# Nanobody changes against a DUF2147 domain-containing protein

Target, a DUF2147 domain-containing protein from Bacteroidota: MYKVLFSFLLMLVSMAGFSQNTKDPIIGKWTDDAQDRTIEFVAQGDHFNAVILKAKDGSLVGKTQISGLQKNGSDAYKNGTIYVIKQGKTASCTAKINGNNQLVITGKMGFFSKSQTWTRTK

Starting nanobody, numbered sequentially along its chain: QVQLVESGGGLVQVGGSLRLSCVVSGSTFSSSNVGWYRQAPGKRREMVADILPDGDKFYAGSVKGRFTISRDNAKKTSYLQMNNVKPEDTGVYYCRLRSRRSYWGQGTQVTVSS

Folding the sequences together gives this model.
């Protein structure tokens, strides 16, 4: 609670005038229990990427699952690339956050599309 | 400033081969994604291939098995080898560097003739 805020205020004085409260709702960890998979979104400039933190196939851990998502309104994202790692293929993707804790990622390959729902985790 | 310069485009016969190059200057290359995209007249720009910093390669389904993306980090260059080209491969080919921002080249025309 307040104890952490007091410590970090003193450490960030030189950056306070630059600091933005820009934590986008997509940033953080999301899990798909059906796949036993956890991904973490992080910012890279004006884009968001997701790295695999947990997967049934441990060789996938550390690989990029999604790159290049861009903000498209307050709770939507466009122009992403999803990697189908084992097939060496890509698909375009969009994403939408519903409420605080549900992320729907929709991948498209031609006229085919598939959506996956992810739940926010710690 | 970051510059991306594509080269190697031109006229190629159906079933032929062509190699495109993208030389990058003014940016960190080895830690960036490099992608190739194409745009045919009247169509949206579409992704063709992407190569990640770890060397992993990914392709659109329409080109997988025919095109090969590669990179040479020492030369800050990406290559797109296009084999067994088809009429639908005609378009302007762009490279894209994703670092802290996206950067695009100006494109190189590929025309596949029968």
């Amino acid at each position: 609670m307040y104890k952490v805020l007091f410590s970090f205020l003193l450490m960030l004085v030189s950056m306070a005038g630059f600091s933005q409260n820009t934590k986008d709702p997509i940033i953080g960890k999301w899990t798909d229990d059906a796949q036993d998979r956890t991904i973490e979104f992080v910012a890279q400039g004006d884009h968001f990427n997701a790295v695999i933190l947990k997967a049934k196939d441990g060789s996938l851990v550390g690989k990029t699952q999604i790159s290049g998502l861009q903000k498209n309104g307050s709770d939507a994202y466009k122009n992403g690339t999803i990697y189908v790692i084992k097939q060496g293929k890509t698909a375009s993707c969009t994403a939408k956050i519903n409420g605080n804790n549900q992320l729907v990622i929709t991948g498209k390959m031609g006229f085919f599309s598939k959506s996956q729902t992810w739940t926010r985790t710690k | 400033q970051v510059q991306l310069v594509e080269s190697g485009g031109g006229l190629v016969q159906v079933g032929g081969s062509l190699r495109l190059s993208c030389v990058v200057s003014g940016s960190t290359f080895s830690s960036s994604n490099v992608g190739w995209y194409r745009q045919a007249p009247g169509k949206r720009r579409e992704m063709v291939a992407d190569i990640l910093p770890d060397g992993d390669k990914f392709y659109a389904g329409s080109v997988k098995g025919r095109f090969t993306i590669s990179r040479d980090n020492a030369k800050k260059t990406s290559y797109l080898q296009m084999n067994n080209v088809k009429p639908e491969d005609t378009g302007v080919y762009y490279c894209r560097l994703r670092s802290r921002r996206s950067y695009w080249g100006q494109g190189t025309q590929v025309t596949v003739s029968s």

Every structure and every effect on binding described here comes from computation, not experiment.

## Mutant 1: D50F

Is predicted binding increased, decreased or unchanged by D50F?

Result: Greatly decreased. Binder D50, in CDR2, rests against target Y83 and hydrogen-bonds to it. Phenylalanine is bulkier and cannot form that bond, which may be why the mutant has no reliable bound structure. The starting nanobody remains the working design.

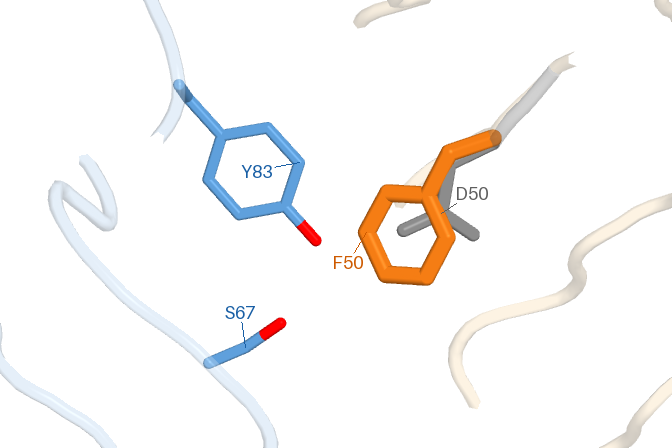
D50F overlaid on the earlier pose near target S67 and Y83, with the old side chain gray, the new one orange and target residues blue. Dashes in these pictures mark polar contacts in a single prediction; a bond that most other predictions lack is treated as absent in the text.

## Mutant 2: Y59W

Is Y59W bad news for predicted binding?

Result: Yes, it suffers. Binder Y59, in CDR2, forms backbone-to-backbone hydrogen bonds with target G88 and T90. With tryptophan the binding mode becomes uncertain, perhaps because the larger ring hinders the close approach of the backbones.

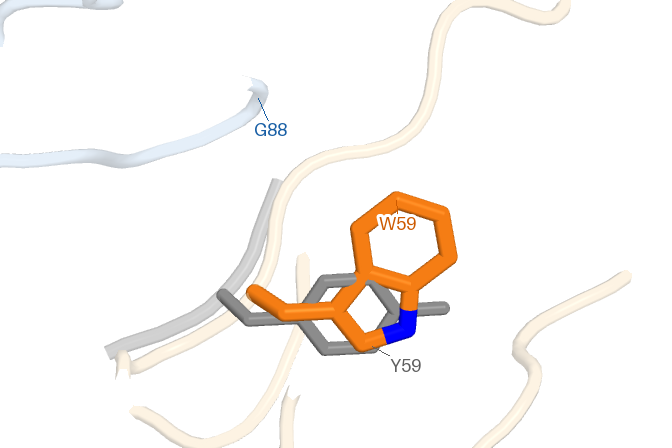
Y59W beside target G88.

## Mutant 3: Y59S

Can the Y59S mutant be expected to out-bind the working design?

Result: Yes, it can. Serine keeps the backbone bonds to target G88 and T90, so they do not require an aromatic ring. Binder N33 also gains a hydrogen bond to target S67, suggesting that the smaller side chain lets the nanobody settle more favorably. Y59S joins the working design.

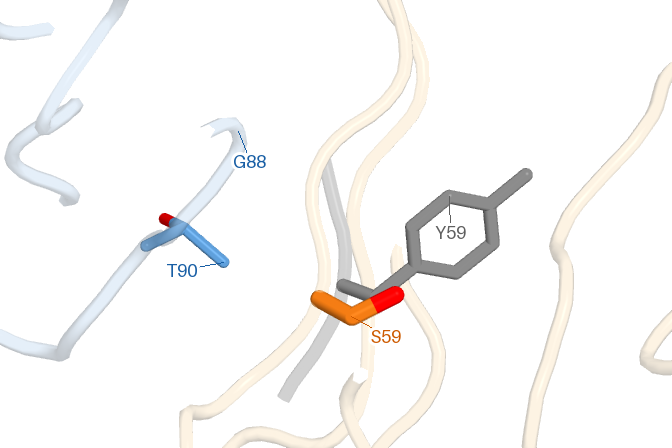
Y59S with target G88 and T90.

## Mutant 4: R98S

Is it true that R98S would leave binding unaffected?

Result: No, predicted binding drops sharply. Binder R98, in CDR3, lies against target H47 and hydrogen-bonds to target S67 and Y83. Serine is probably too short to fill that space, and no convincing complex emerges.

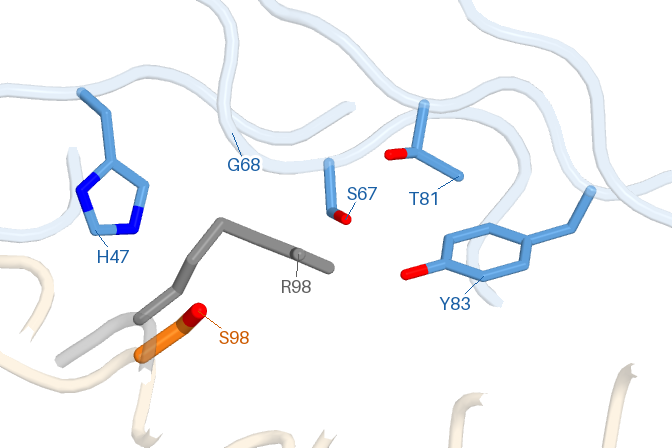
R98S among target H47, S67, G68, T81 and Y83.

## Mutant 5: S102Y

Were the binder to carry S102Y, how would it fare relative to the working design?

Result: Far worse, by prediction. The small hydroxyl side chain of binder S102, in CDR3, hydrogen-bonds to target H47. Tyrosine holds its hydroxyl much farther out, on a ring that may not fit, and the mutant cannot be placed reliably.

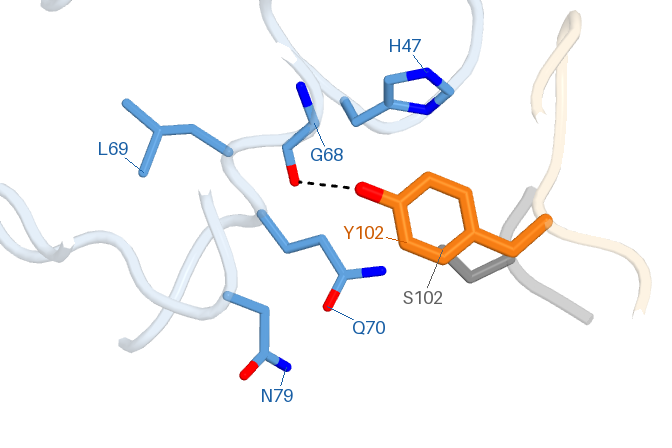
S102Y near target H47, G68, L69, Q70 and N79.

## Mutant 6: R98L

Does R98L increase, decrease or preserve computed binding?

Result: It increases it greatly. Leucine stays against target H47 while giving up arginine's hydrogen bonds to target S67 and Y83. Together with R98S, this suggests that the position needs nonpolar bulk more than polar bonds, and leucine may supply it without the cost of burying a charge. The working design now carries Y59S/R98L.

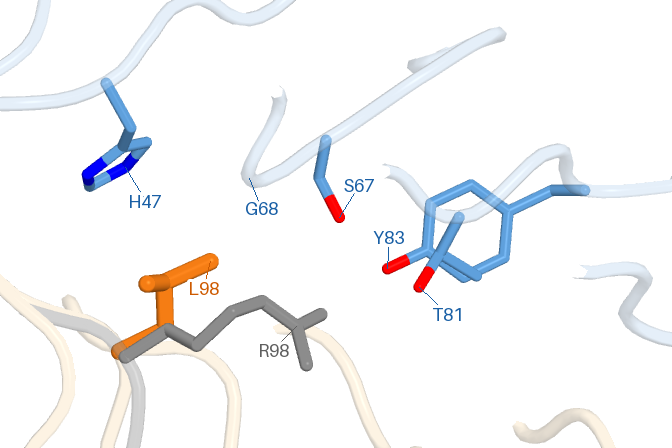
R98L among target H47, S67, G68, T81 and Y83.

## Mutant 7: R100F

Frankly, does R100F spell trouble for binding?

Result: Yes, modelled binding weakens. Binder R100, in CDR3, meets a target loop, leaning on G45 and forming a backbone-to-backbone hydrogen bond with D46. Phenylalanine keeps the bond but loses the G45 contact, perhaps because a rigid ring follows the loop less well than a flexible chain.

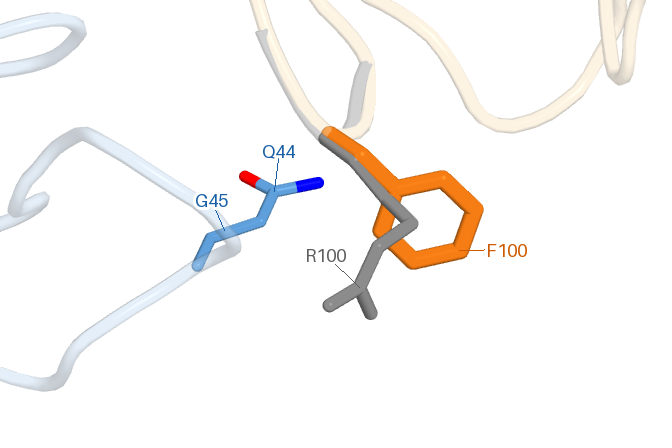
R100F beside target Q44 and G45.

## Mutant 8: S59K

Is the S59K mutant predicted to out-bind the working design?

Result: No, it falls short. Lysine retains the backbone bond to target G88 but loses the one to target T90. A side chain can apparently disturb backbone pairing without taking part in it, so serine stays.

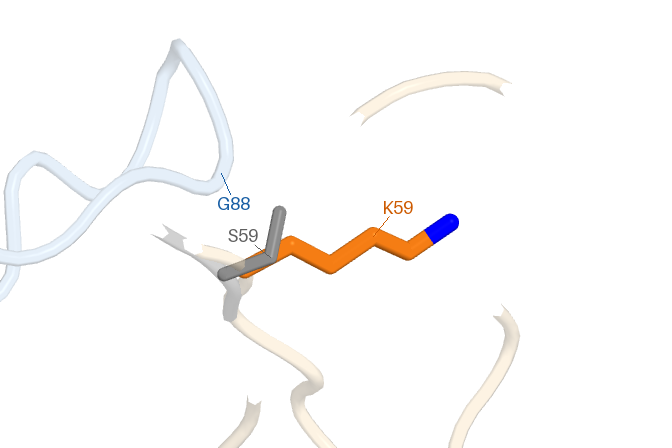
S59K beside target G88.

## Mutant 9: D50F

With Y59S/R98L in place, would D50F leave binding unaffected?

Result: No, predicted binding again falls steeply. Binder D50 still touches and hydrogen-bonds to target Y83 in the working design, and phenylalanine again leaves no dependable binding mode. The changes elsewhere do not seem to relax the need for a small polar residue here.

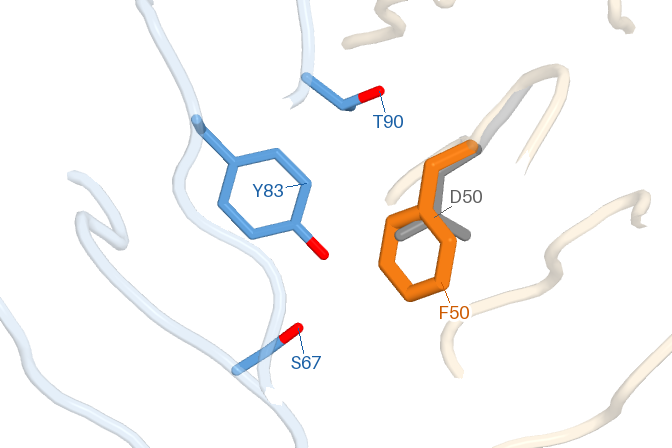
D50F overlaid on the earlier pose, with target S67, Y83 and T90.

## Mutant 10: N33M

How would a binder carrying N33M compare with the working design?

Result: It is expected to bind far worse. In the working design, binder N33 in CDR1 hydrogen-bonds to target S67 and Y83. Methionine merely rests against S67, so these target hydroxyls appear better served by an amide than by a nonpolar chain.

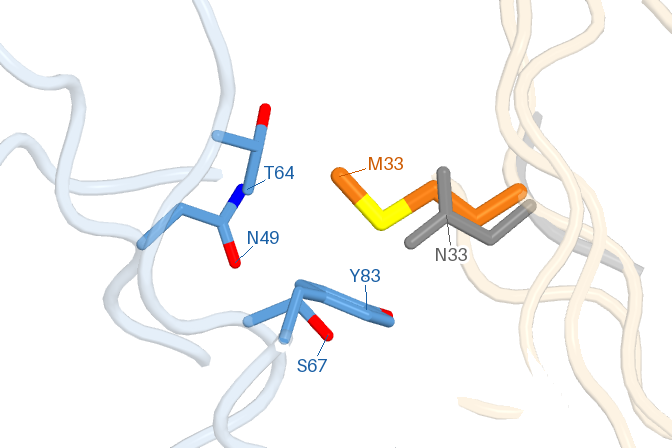
N33M near target N49, T64, S67 and Y83.

## Mutant 11: L98W

Should predicted binding with L98W be classed as increased, decreased or unchanged?

Result: Decreased, by a wide margin. Binder L98 sits against target H47, whereas the tryptophan mutant finds no well-defined position on the target. With serine seemingly too small and tryptophan probably too large, the site appears to select for size and shape as well as nonpolar character.

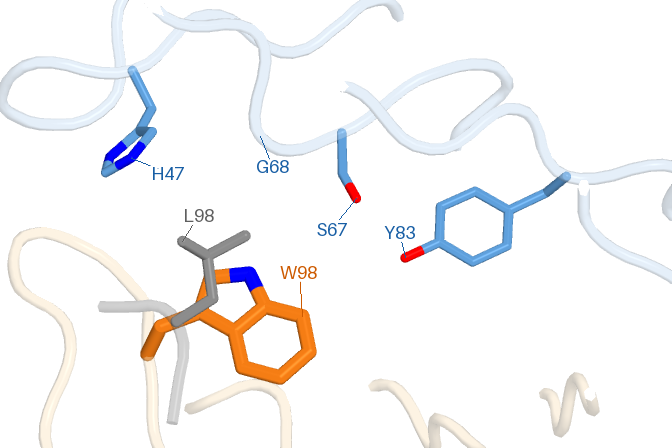
L98W among target H47, S67, G68 and Y83.

## Mutant 12: R101H

Is R101H bad news for binding?

Result: Yes, computed binding suffers badly. Binder R101, in CDR3, only grazes target D46 and H47, and histidine grazes D46 alone. Yet the nanobody shifts, and binder S99 loses its backbone hydrogen bond to target Q44. The arginine may matter indirectly, by keeping CDR3 in position.

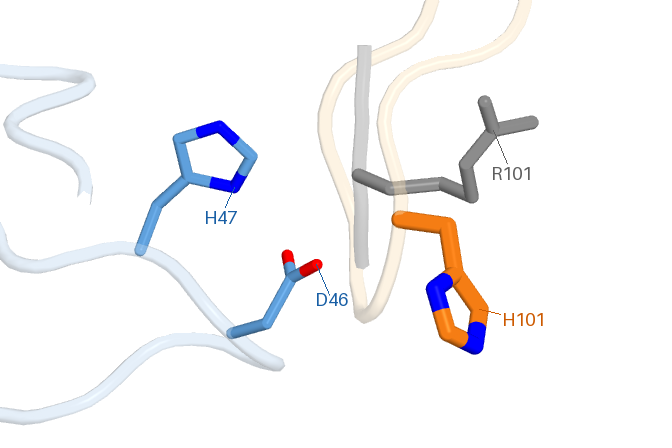
R101H beside target D46 and H47.

## Mutant 13: R100G

Can the R100G mutant out-bind the working design?

Result: No, it is predicted to fall far short. Glycine keeps the backbone bond to target D46, but the contact with target G45 disappears, as does the bond from binder S99 to target Q44. Added loop flexibility could explain why glycine costs more than phenylalanine.

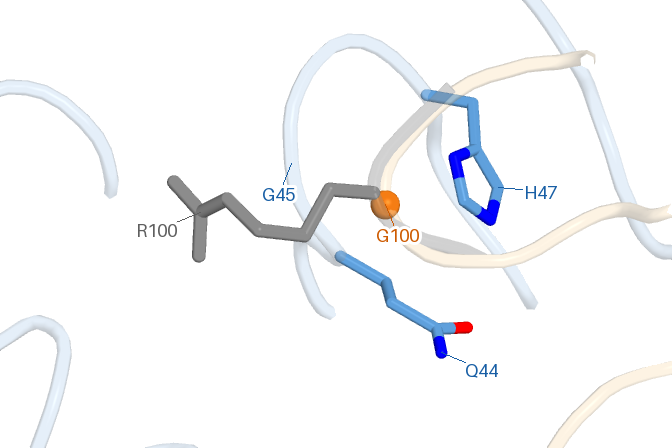
R100G with target Q44, G45 and H47, the old binder overlaid on the new pose.

## Mutant 14: S59T

Is it true that S59T would make no difference to binding?

Result: No, modelled binding drops sharply. Like lysine, threonine keeps the backbone bond to target G88 and loses the one to target T90. A new hydrogen bond from binder framework residue K64 to the backbone of target Q87 does not compensate. Threonine's branch may distort the pairing, though the contacts do not explain the size of the loss.

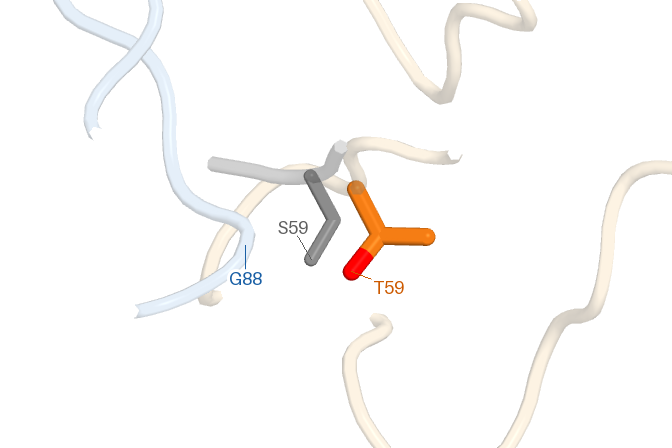
S59T beside target G88.

## Mutant 15: L52Q

Were the binder to carry L52Q, how would its predicted binding compare with the working design's?

Result: It would be worse. Binder L52, in CDR2, lies against target Y83, and so does glutamine. Contacts even appear elsewhere, between binder M47 and target A91 and between binder L98 and target S67 and G68. The contacts therefore do not explain the decline, although a polar amide may suit the tyrosine ring less well than leucine does.

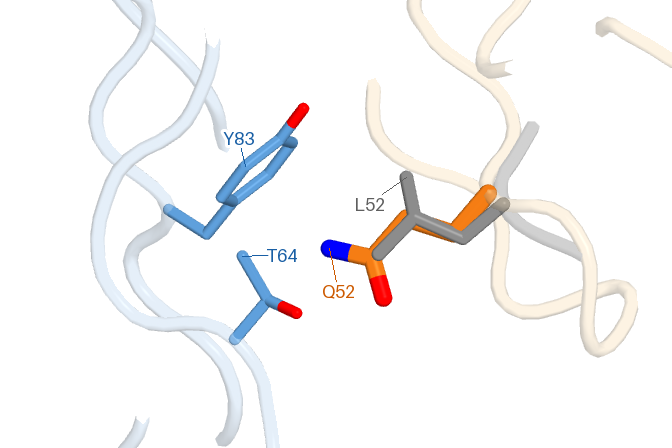
L52Q beside target T64 and Y83.

## Mutant 16: L52Y

Is expected binding increased, decreased or unchanged by L52Y?

Result: Greatly decreased. Leucine's contact with target Y83 gives way to a complex too uncertain to interpret. An aromatic partner for a tyrosine is chemically plausible, but there may be room here only for something more compact.

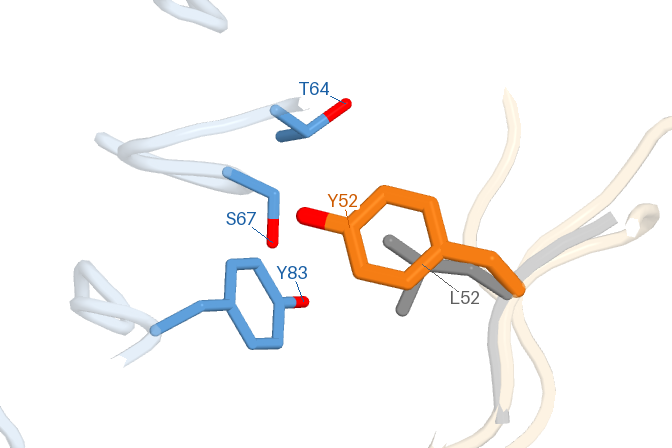
L52Y overlaid on the earlier pose, with target T64, S67 and Y83.

## Mutant 17: R101N

Put bluntly, does R101N hurt predicted binding?

Result: Yes, severely. Asparagine brushes target D46 and H47 much as arginine does, but binder N33 loses its hydrogen bond to target Y83, and binder R100 its backbone bond to target D46. As with histidine, the damage appears at other residues, which points to a supporting role for binder R101.

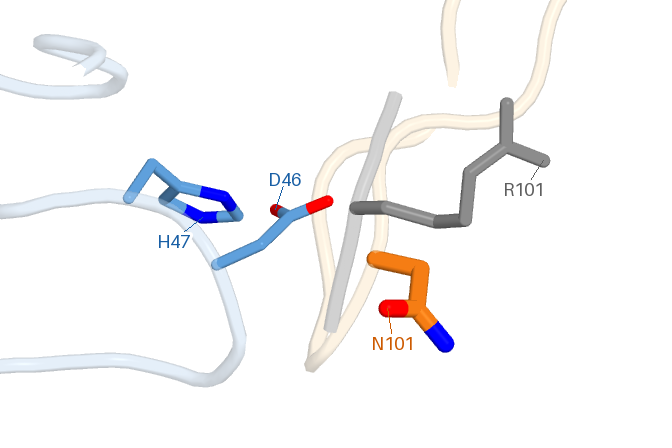
R101N beside target D46 and H47.

## Mutant 18: F58I

Can the F58I mutant be expected to bind more tightly than the working design?

Result: No, it falls far short. Binder F58, in CDR2, spreads across target Y83, I85, G88, K89 and T90. Isoleucine is also hydrophobic, yet gives no trustworthy bound structure, so this patch probably needs the broad, flat face of a ring.

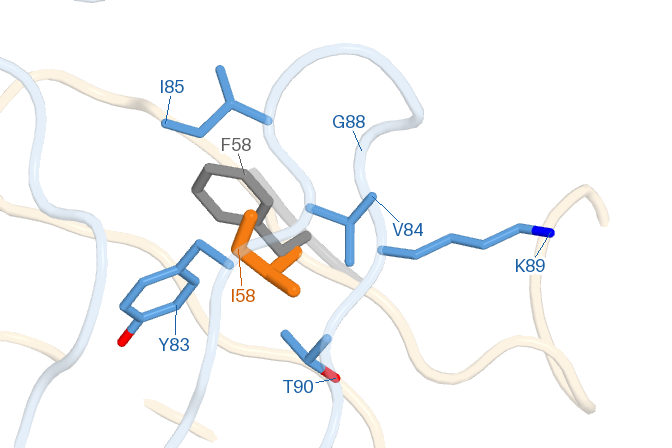
F58I overlaid on the earlier pose, with target Y83, V84, I85, G88, K89 and T90.

## Mutant 19: D56I

Is it true that D56I would leave binding unaffected?

Result: No, computed binding drops steeply. Binder D56, in CDR2, forms a salt bridge with target K63. Isoleucine offers that lysine no opposite charge, a likely reason why the mutant's placement becomes doubtful.

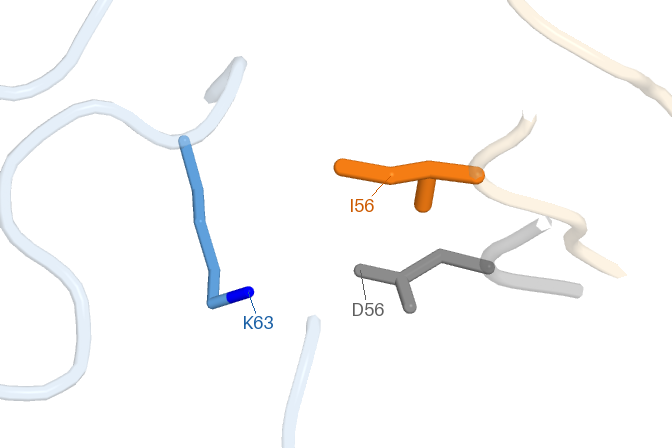
D56I beside target K63.

## The final design and what the target wants

The best design carries Y59S/R98L and is predicted to bind far better than the starting nanobody, with a confidently modelled interface.

Final sequence: QVQLVESGGGLVQVGGSLRLSCVVSGSTFSSSNVGWYRQAPGKRREMVADILPDGDKFSAGSVKGRFTISRDNAKKTSYLQMNNVKPEDTGVYYCRLLSRRSYWGQGTQVTVSS

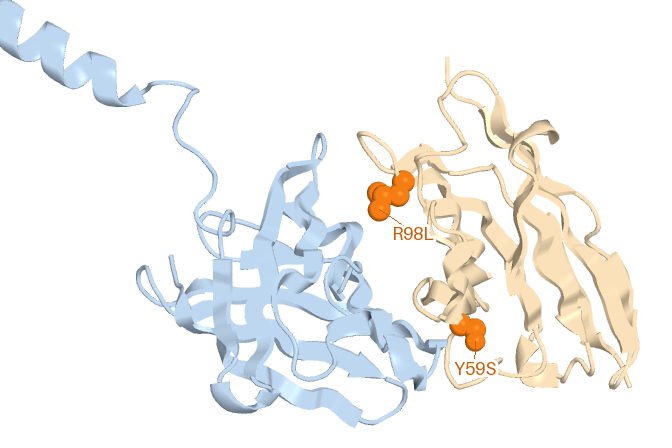
The whole final complex, with the target pale blue, the binder pale orange and the side chains changed by Y59S/R98L as orange spheres.

The predictions favor a binder that surrounds target Y83 with mixed chemistry: compact hydrogen-bonding groups at binder N33 and D50, an aliphatic side chain at L52 and an aromatic ring at F58. They also favor an acidic binder D56 opposite target K63, and a small, unbranched S59 whose backbone pairs with target G88 and T90. Binder framework residue M47 rests on target T81 and T90, but its preferences are untested.

In CDR3, the predictions favor a medium-sized nonpolar side chain at binder position 98, against target H47, and serine over tyrosine at 102. Arginine is preferred at 100 and 101, where it seems to help maintain the loop's backbone bonds to target Q44 and D46.

They disfavor bulky rings at binder positions 50, 52, 59, 98 and 102, nonpolar replacements for N33, D50 or D56, and glycine at 100. Even a modest change such as S59T, or a change at a residue with as little target contact as R101, can carry a large predicted cost.